# Designing a minibinder against a cupin domain protein

How does a helical binder grip a surface where greasy patches sit right beside charged side chains and exposed backbone? Covering nonpolar atoms usually pays, but covering a polar group without giving it a partner has a cost. This is the problem posed by a site made of strands and loops on a cupin type-2 domain-containing protein from the Nitrospinae/Tectomicrobia group.

The target sequence: MIMPVYRFEDLPDVQHNPGLSSNRGETIKGERMYFAHRRRPAGTEAKPHHHPNEQFIYVLKGREKFWLDGVEHVVGPGDVIHVPANTVHATLALEDMETIYVKDTSWGLKGVPAGEKAPEAMPPDDPF

The starting binder, 64 residues long: SKKSPEEKSLEADLERYQEQMKEFKEKVKKKKGESEEDEKLDEEFLRIYRAMIDSTKKRLKALR

Folding the sequences together gives this model.
């Protein structure tokens, strides 16, 4: 069932990409885009990874280091990060983080970590 | 001398990043018949690891 209006507080709050990222939160899957609300505790990371999805991340709260294509950025509230398709990125939360991100649905939500190819047998998304 | 919680955390980060890069380099050495695109991706990962390590070293130096 497709609902035109969602409330994140009514959606499942789940851990995403365990072992790769500390991201936790709610996800809406549309026809062509994921729309996600994410939180990350201070001091936690997303390890270097890439994914075929293009992604935009809007920072609502907190500050973090964001490495994208070998360049370090420090981002905070109001900043938007554009992650082009298949671009390696990593993060370190300097404060408790809250973000909204969008990804296209040409790939699932899982990232491809360092030293791994995007294998044909990549498992589907965990429940969200 | 006495180390702050921040210094201890950064030392742990540095060690972790260095080990991650070491493990990655070992994986790259084991790969054979790698495509040009795979090589570019490997270099992109190396740039990220180096940036993470350099950032942590600079922060530690500033605290010491």
């Amino acid at each position: 069932m497709i609902m035109p209006v969602y409330r994140f507080e009514d959606l499942p709050d789940v851990q995403h990409n365990p072992g790769l990222s500390s991201n936790r939160g709610e996800t809406i899957k549309g026809e062509r885009m994921y729309f996600a609300h994410r939180r990350r505790p201070a001091g936690t990371e997303a390890k270097p990874h890439h994914h075929p999805n293009e992604q935009f991340i809007y920072v609502l709260k907190g500050r973090e280091k964001f490495w994208l294509d070998g360049v370090e950025h420090v981002v905070g509230p109001g900043d938007v990060i554009h992650v082009p398709a298949n671009t390696v990125h990593a993060t370190l939360a300097l404060e408790d983080m809250e973000t909204i991100y969008v990804k296209d649905t040409s790939w699932g939500l899982k990232g491809v970590p360092a030293g791994e190819k995007a294998p044909e047998a990549m498992p589907p998304d965990d429940p969200f | 001398s006495k180390k702050s919680p921040e210094e201890k955390s950064l030392e742990a980060d540095l060690e972790r990043y260095q080990e991650q890069m070491k493990e990655f380099k070992e994986k790259v050495k084991k790969k054979k018949g790698e495509s040009e695109e795979d090589e570019k991706l490997d270099e992109e990962f190396l740039r990220i690891y180096r940036a993470m390590i350099d950032s942590t070293k600079k922060r530690l130096k500033a605290l010491r």

The binder's first helix faces the target's E45, A114 and G115, while its second runs across the target's H50, V88, P48 and W67. Each round edits the template, meaning the best design so far, and is judged against it. All structures here, and the binding verdicts drawn from them, are computed rather than measured.

Round 1. Changing I to T at position 48, in the second helix, is predicted to improve binding. The isoleucine lies against the target's P48, V88 and the stretch from W67 to G70, whereas threonine keeps only P48 and V88. A smaller, partly polar side chain may sit more comfortably beside the target's acidic D69 and nearby backbone. T48 joins the template.

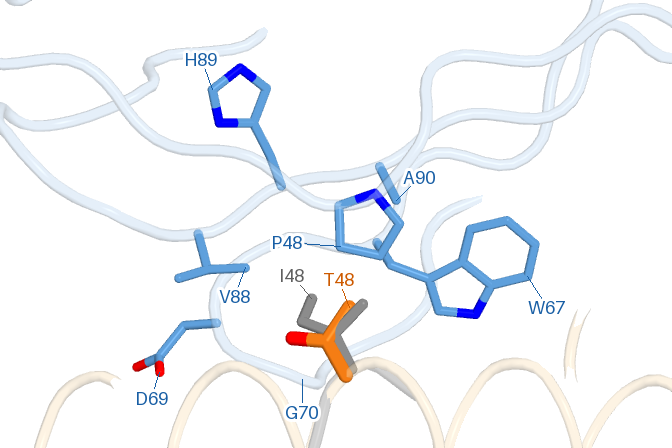
I to T at position 48 near the target's P48, W67, D69 and V88, with the old side chain gray, the new one orange and target residues blue. Throughout, dashed lines are the polar contacts of just the one model drawn; the text counts only contacts that most of the models share.

Round 2. With K to Q at position 31, in the binder's connecting loop, the predicted effect is neutral. Lysine has no persistent partner here, and glutamine only grazes the target's G115, so little seems to be at stake. The template stays.

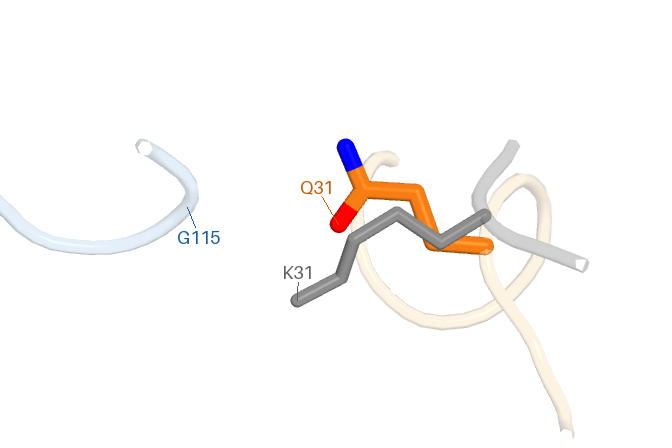
K to Q at position 31, beside the target's G115.

Round 3. The edit M to W at position 52 is strongly disfavored by the calculation. From the second helix, methionine nestles against the target's P48, W67 and A90. The variant yields no reliable bound structure, perhaps because a broad, rigid indole cannot fit where a flexible chain does.

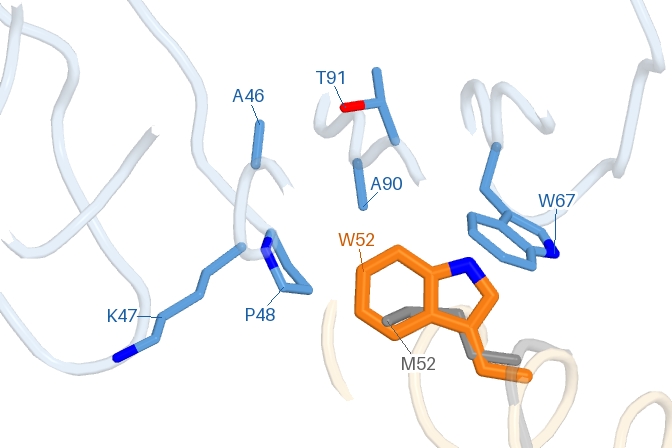
M to W at position 52, overlaid on the template's pose near the target's P48, W67 and A90.

Round 4. R to H at position 16 and E to Y at position 44 are together predicted to impair binding severely. In the template, the first helix's R16 forms a salt bridge with the target's E45, and the second helix's E44 hydrogen-bonds to the backbone of the target's V88. The variant cannot be placed with confidence. Short, mostly neutral histidine may lose the bridge, or tyrosine may crowd the surface.

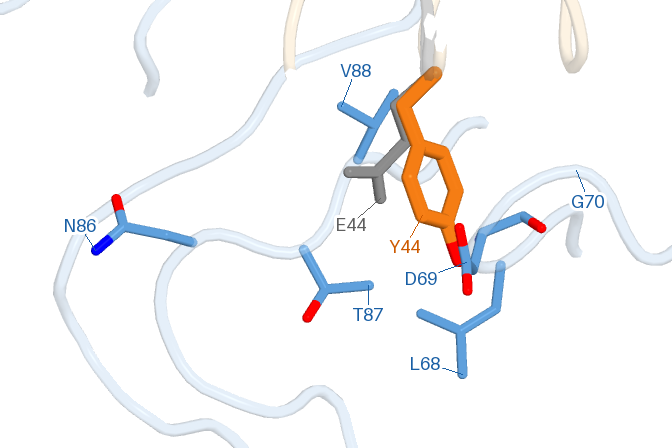
E to Y at position 44, overlaid on the template's pose near the target's D69, T87 and V88.

Round 5. For L to Y at position 41 plus E to W at position 44, the predicted effect is strongly negative. Leucine normally rests on the target's H50, one helical turn from the glutamate at the target's V88. Again no dependable pose emerges. Neighboring aromatic rings may be too bulky here, though either edit could be responsible.

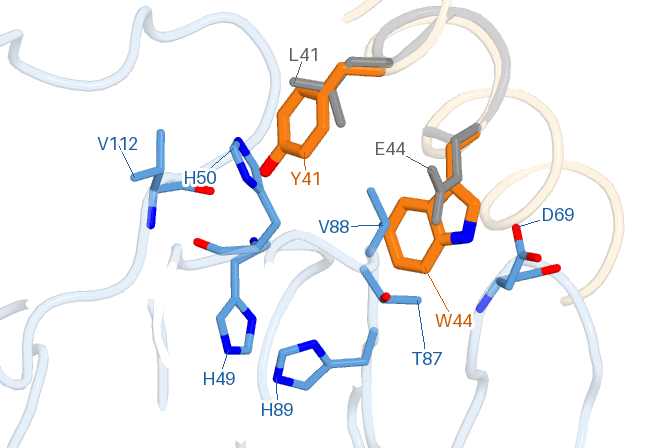
L to Y at position 41 and E to W at position 44, overlaid on the template's pose near the target's H50, D69 and V88.

Round 6. L to N at position 41, paired with E to D at position 44, leaves predicted binding about the same. Asparagine only brushes the target's H50. Aspartate gives up the V88 contacts while staying near the target's like-charged D69, and the binder's S55 loses its hydrogen bond to the target's K65. These contacts appear dispensable, and this stretch seems to accept small polar residues more readily than large rings.

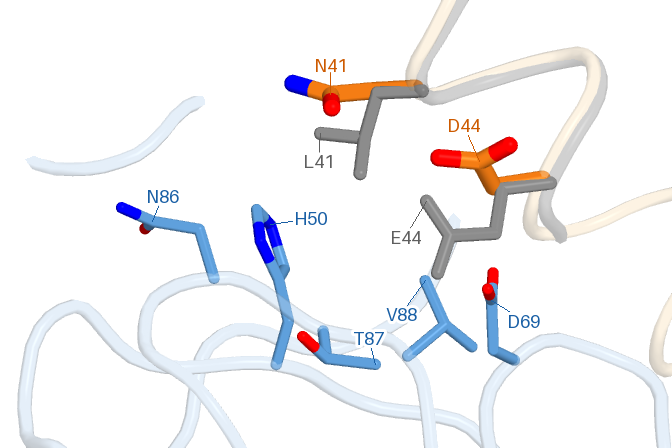
L to N at position 41 and E to D at position 44, with the target's H50, D69 and V88.

Round 7. The calculation strongly disfavors F to L at position 24 combined with F to D at position 45. In the first helix, L24 keeps the target's A114 but lets go of G115. In the second, F45 covers the target's P48, H49, H50, V88, P113 and A114, while aspartate retains V88 and A114 and hydrogen-bonds to the G115 backbone. That bond and a new salt bridge from the binder's D38 to the target's K117 do not compensate. Placing a charge against nonpolar surface may add to the cost of lost packing.

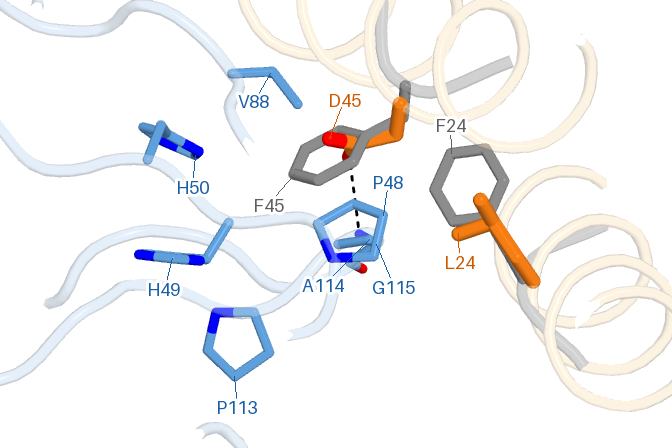
F to L at position 24 and F to D at position 45, with the target's P48, H50, V88, A114 and G115.

Round 8. F to Y at position 24 with M to H at position 52 is predicted to impair binding greatly. The template's packing on the target's A114 and G115, and on P48, W67 and A90, gives way to an uncertain pose. A ring at position 52 may fit poorly, as in round 3, but tyrosine's added hydroxyl could also be at fault.

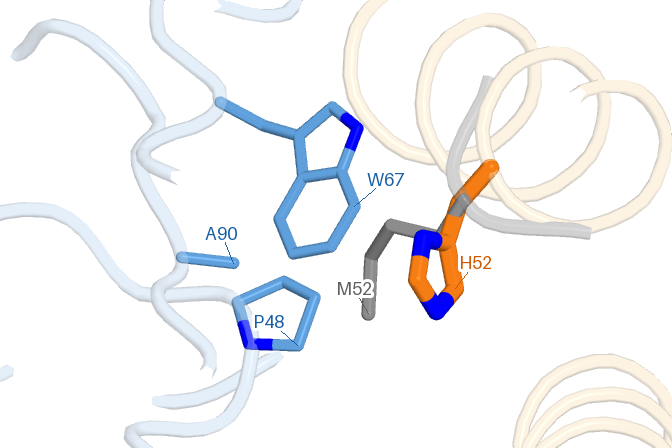
M to H at position 52, overlaid on the template's pose near the target's P48, W67 and A90.

Round 9. When F to L at position 24 accompanies S to A at position 55, the predicted effect is strongly negative. Leucine makes no lasting target contact. Alanine lacks the hydroxyl with which serine, late in the second helix, bonds to the target's K65 and E72. The binder's R16 and Q20 also loosen their hold on the target's E45, suggesting that both helices suffer.

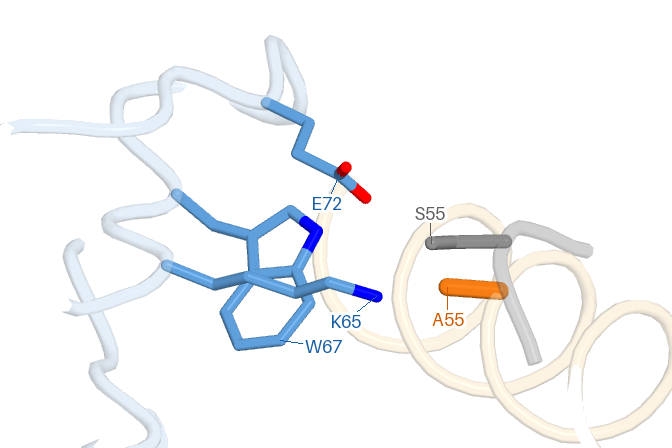
S to A at position 55, facing the target's K65, W67 and E72.

Round 10. F to S at position 45 together with A to S at position 51 is favored by the calculation. S45 surrenders the ring's broad packing and just skims the target's V88 and A114. Where alanine made only glancing contact, S51 hydrogen-bonds to the target's W67 and G70 backbone. The binder's K27 gains a salt bridge to the target's E116, and its K31 settles on G115, although T48, Y49 and M52 each shed some packing. New polar pairings may outweigh those losses, but neither edit can claim the gain alone. Both enter the template.

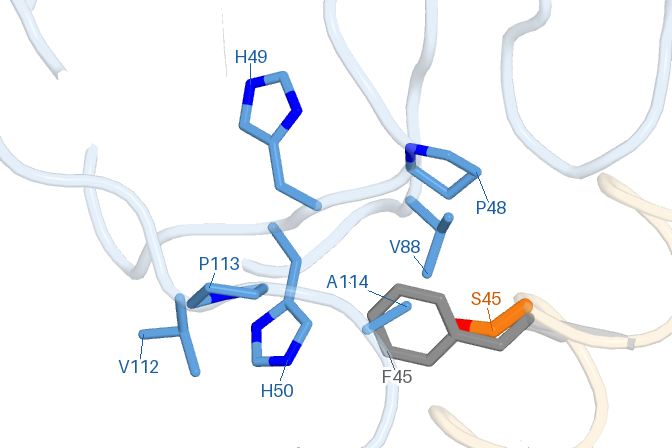
F to S at position 45, among the target's P48, H50, V88 and A114.

Round 11. Y to F at position 17 plus Y to W at position 49 is predicted to impair binding. F17, in the first helix, packs on the target's L92, which tyrosine only grazed. W49, in the second, adds the target's A114 to its P48 contact. However, S51 loses its bond to the target's G70, and R16 and K27 lose packing. The larger ring may nudge the binder out of position.

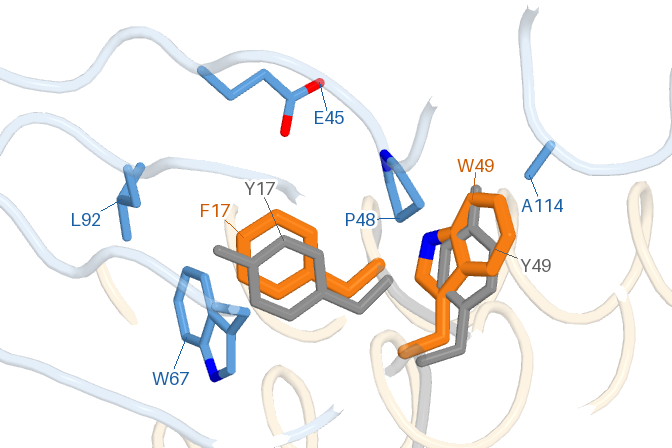
Y to F at position 17 and Y to W at position 49, with the target's E45, P48, L92 and A114.

Round 12. For F to L at position 24 on its own, the predicted effect is negative. Leucine reaches the target's A114 but not G115, and the binder's R16, Q20 and K27 lose packing on the target's E45, K47 and E116. Glycine leaves its backbone exposed, and a flat ring lying on it plausibly steadies the whole first helix.

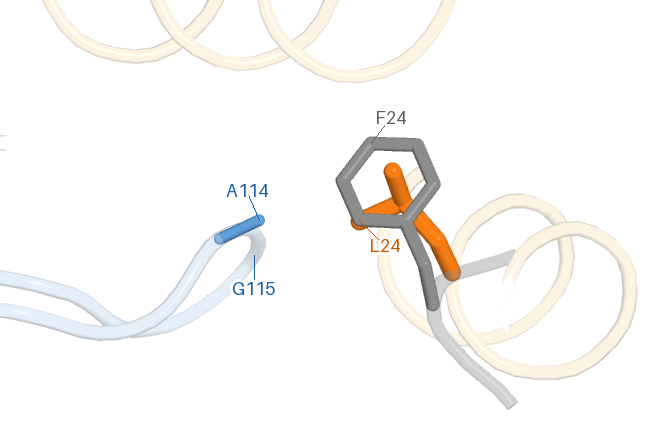
F to L at position 24, against the target's A114 and G115.

Round 13. The pairing of M to L at position 21 with F to L at position 24 is disfavored by the calculation. Position 21, in the first helix, has no regular target partner with either side chain, and L24 again misses the target's G115. A new salt bridge between the binder's E34 and the target's K117 brings no rescue. The edit at position 24 seems enough to explain the result.

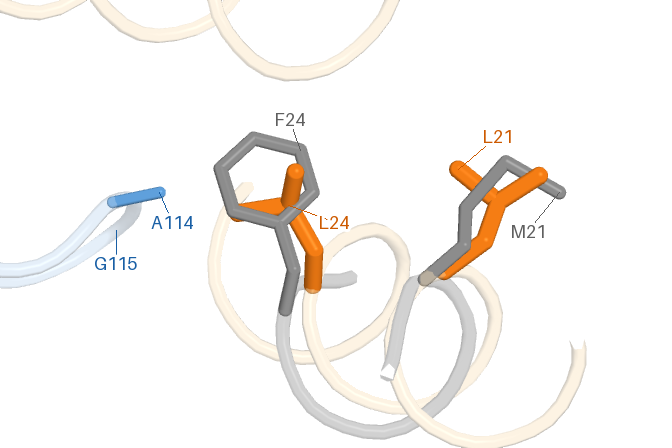
M to L at position 21 and F to L at position 24, with the target's A114 and G115.

Round 14. Combining F to L at position 24 and K to Q at position 31 is predicted to impair binding. Glutamine replaces lysine's packing on the target's G115 with a backbone hydrogen bond, but L24 holds only A114, and the first helix loses contacts with the target's E45 and K47. A bond from the loop apparently cannot stand in for the ring.

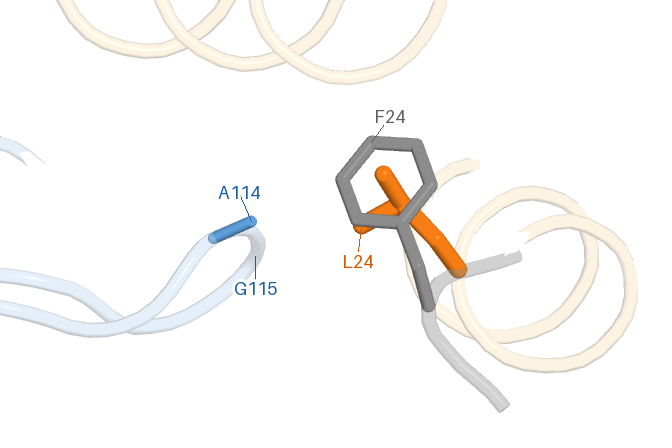
F to L at position 24, next to the target's A114 and G115.

Round 15. Y to F at position 17 and K to R at position 58 make no appreciable difference to predicted binding. Either ring sits lightly by the target's E45 and L92. Near the end of the second helix, neither lysine nor arginine engages the target consistently.

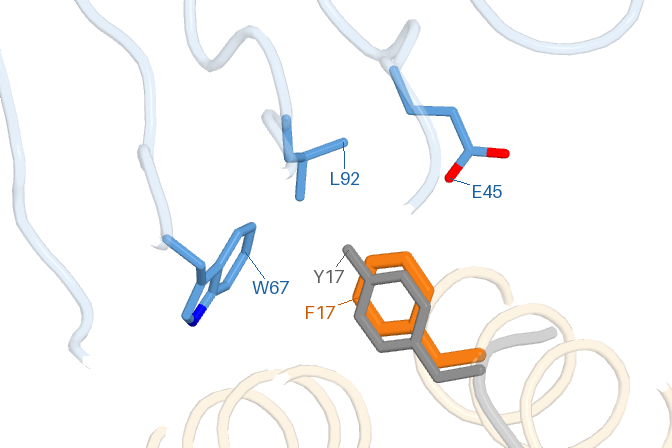
Y to F at position 17, near the target's E45, W67 and L92.

Round 16. The calculation is indifferent to E to Q at position 37, early in the second helix. Both side chains merely brush the target's N86, so the charge seems unimportant. The binder's L41 picks up packing on N86 without evident benefit.

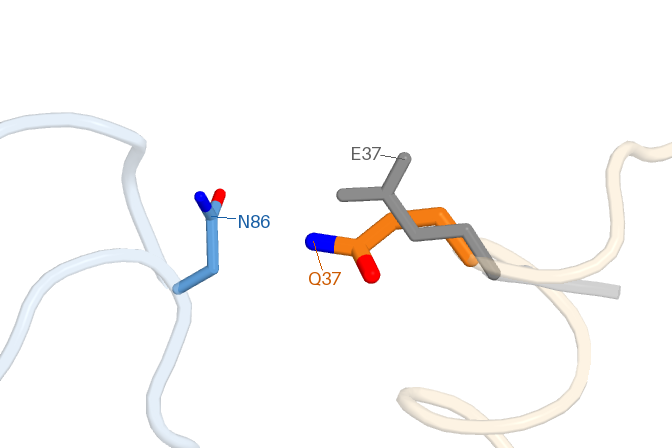
E to Q at position 37, beside the target's N86.

Round 17. Y to F at position 17, made alone, has a neutral predicted effect. The ring loses a faint contact with the target's W67 and stays loosely beside E45 and L92. The hydroxyl appears unnecessary, which points to W49 as the likelier liability in round 11.

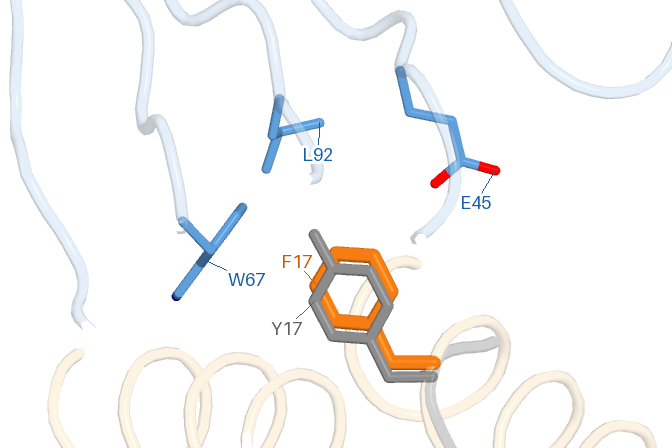
Y to F at position 17, with the target's E45, W67 and L92.

Round 18. With R to K at position 16 and K to A at position 32, the predicted effect is negative. K16 keeps the salt bridge to the target's E45 but not arginine's packing. In the loop, A32 drops a marginal contact with the target's K117, and elsewhere S51 loses its bond to the target's G70. Arginine's flat guanidinium group may offer more than charge, though the edits are not tested separately.

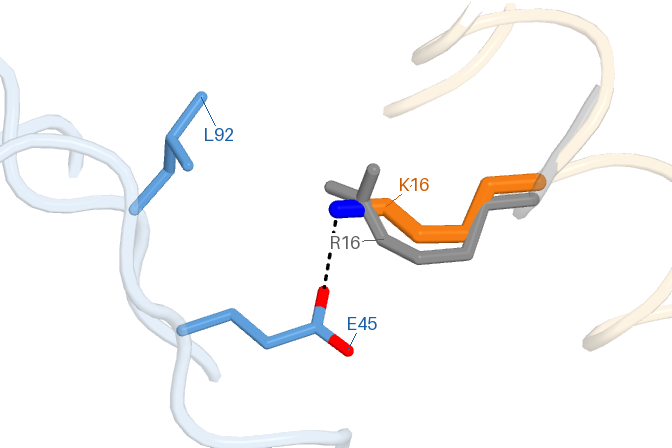
R to K at position 16, near the target's E45 and L92.

The best design is the round 10 template, carrying T48, S45 and S51. It is strongly favored over the start by the calculation, and its interface is predicted with confidence.

Its sequence: SKKSPEEKSLEADLERYQEQMKEFKEKVKKKKGESEEDEKLDEESLRTYRSMIDSTKKRLKALR

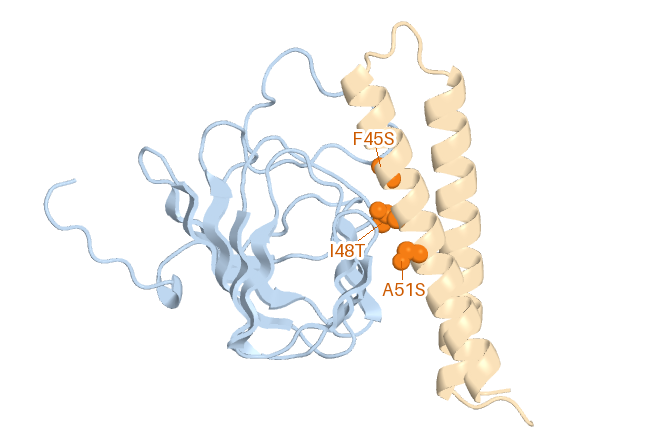
The final complex, with the target pale blue, the binder pale orange and side chains that differ from the start as orange spheres.

So what does this target want? On the binder's first helix, the predictions favor phenylalanine at position 24, lying across the target's A114 and G115. Around it, R16 and Q20 pair with the target's E45, and K27 with E116.

On the second helix, they favor flexible, nonpolar M52 against the target's P48 and W67, with Y49 also on P48. Small hydroxyl-bearing residues surround these: T48, the jointly introduced S45 and S51, and S55. S51 bonds to the target's W67 and G70, and S55 to E72, while R47 supplies a positive charge for the target's D69.

The predictions argue most directly against leucine at position 24 and tryptophan at 52. On evidence from paired edits, they also discourage large rings at 41 and 44, aspartate at 45, tryptophan at 49, histidine at 52, alanine at 55 and replacing R16. Conservative edits at 17, 31, 37 and 58 appear to matter little.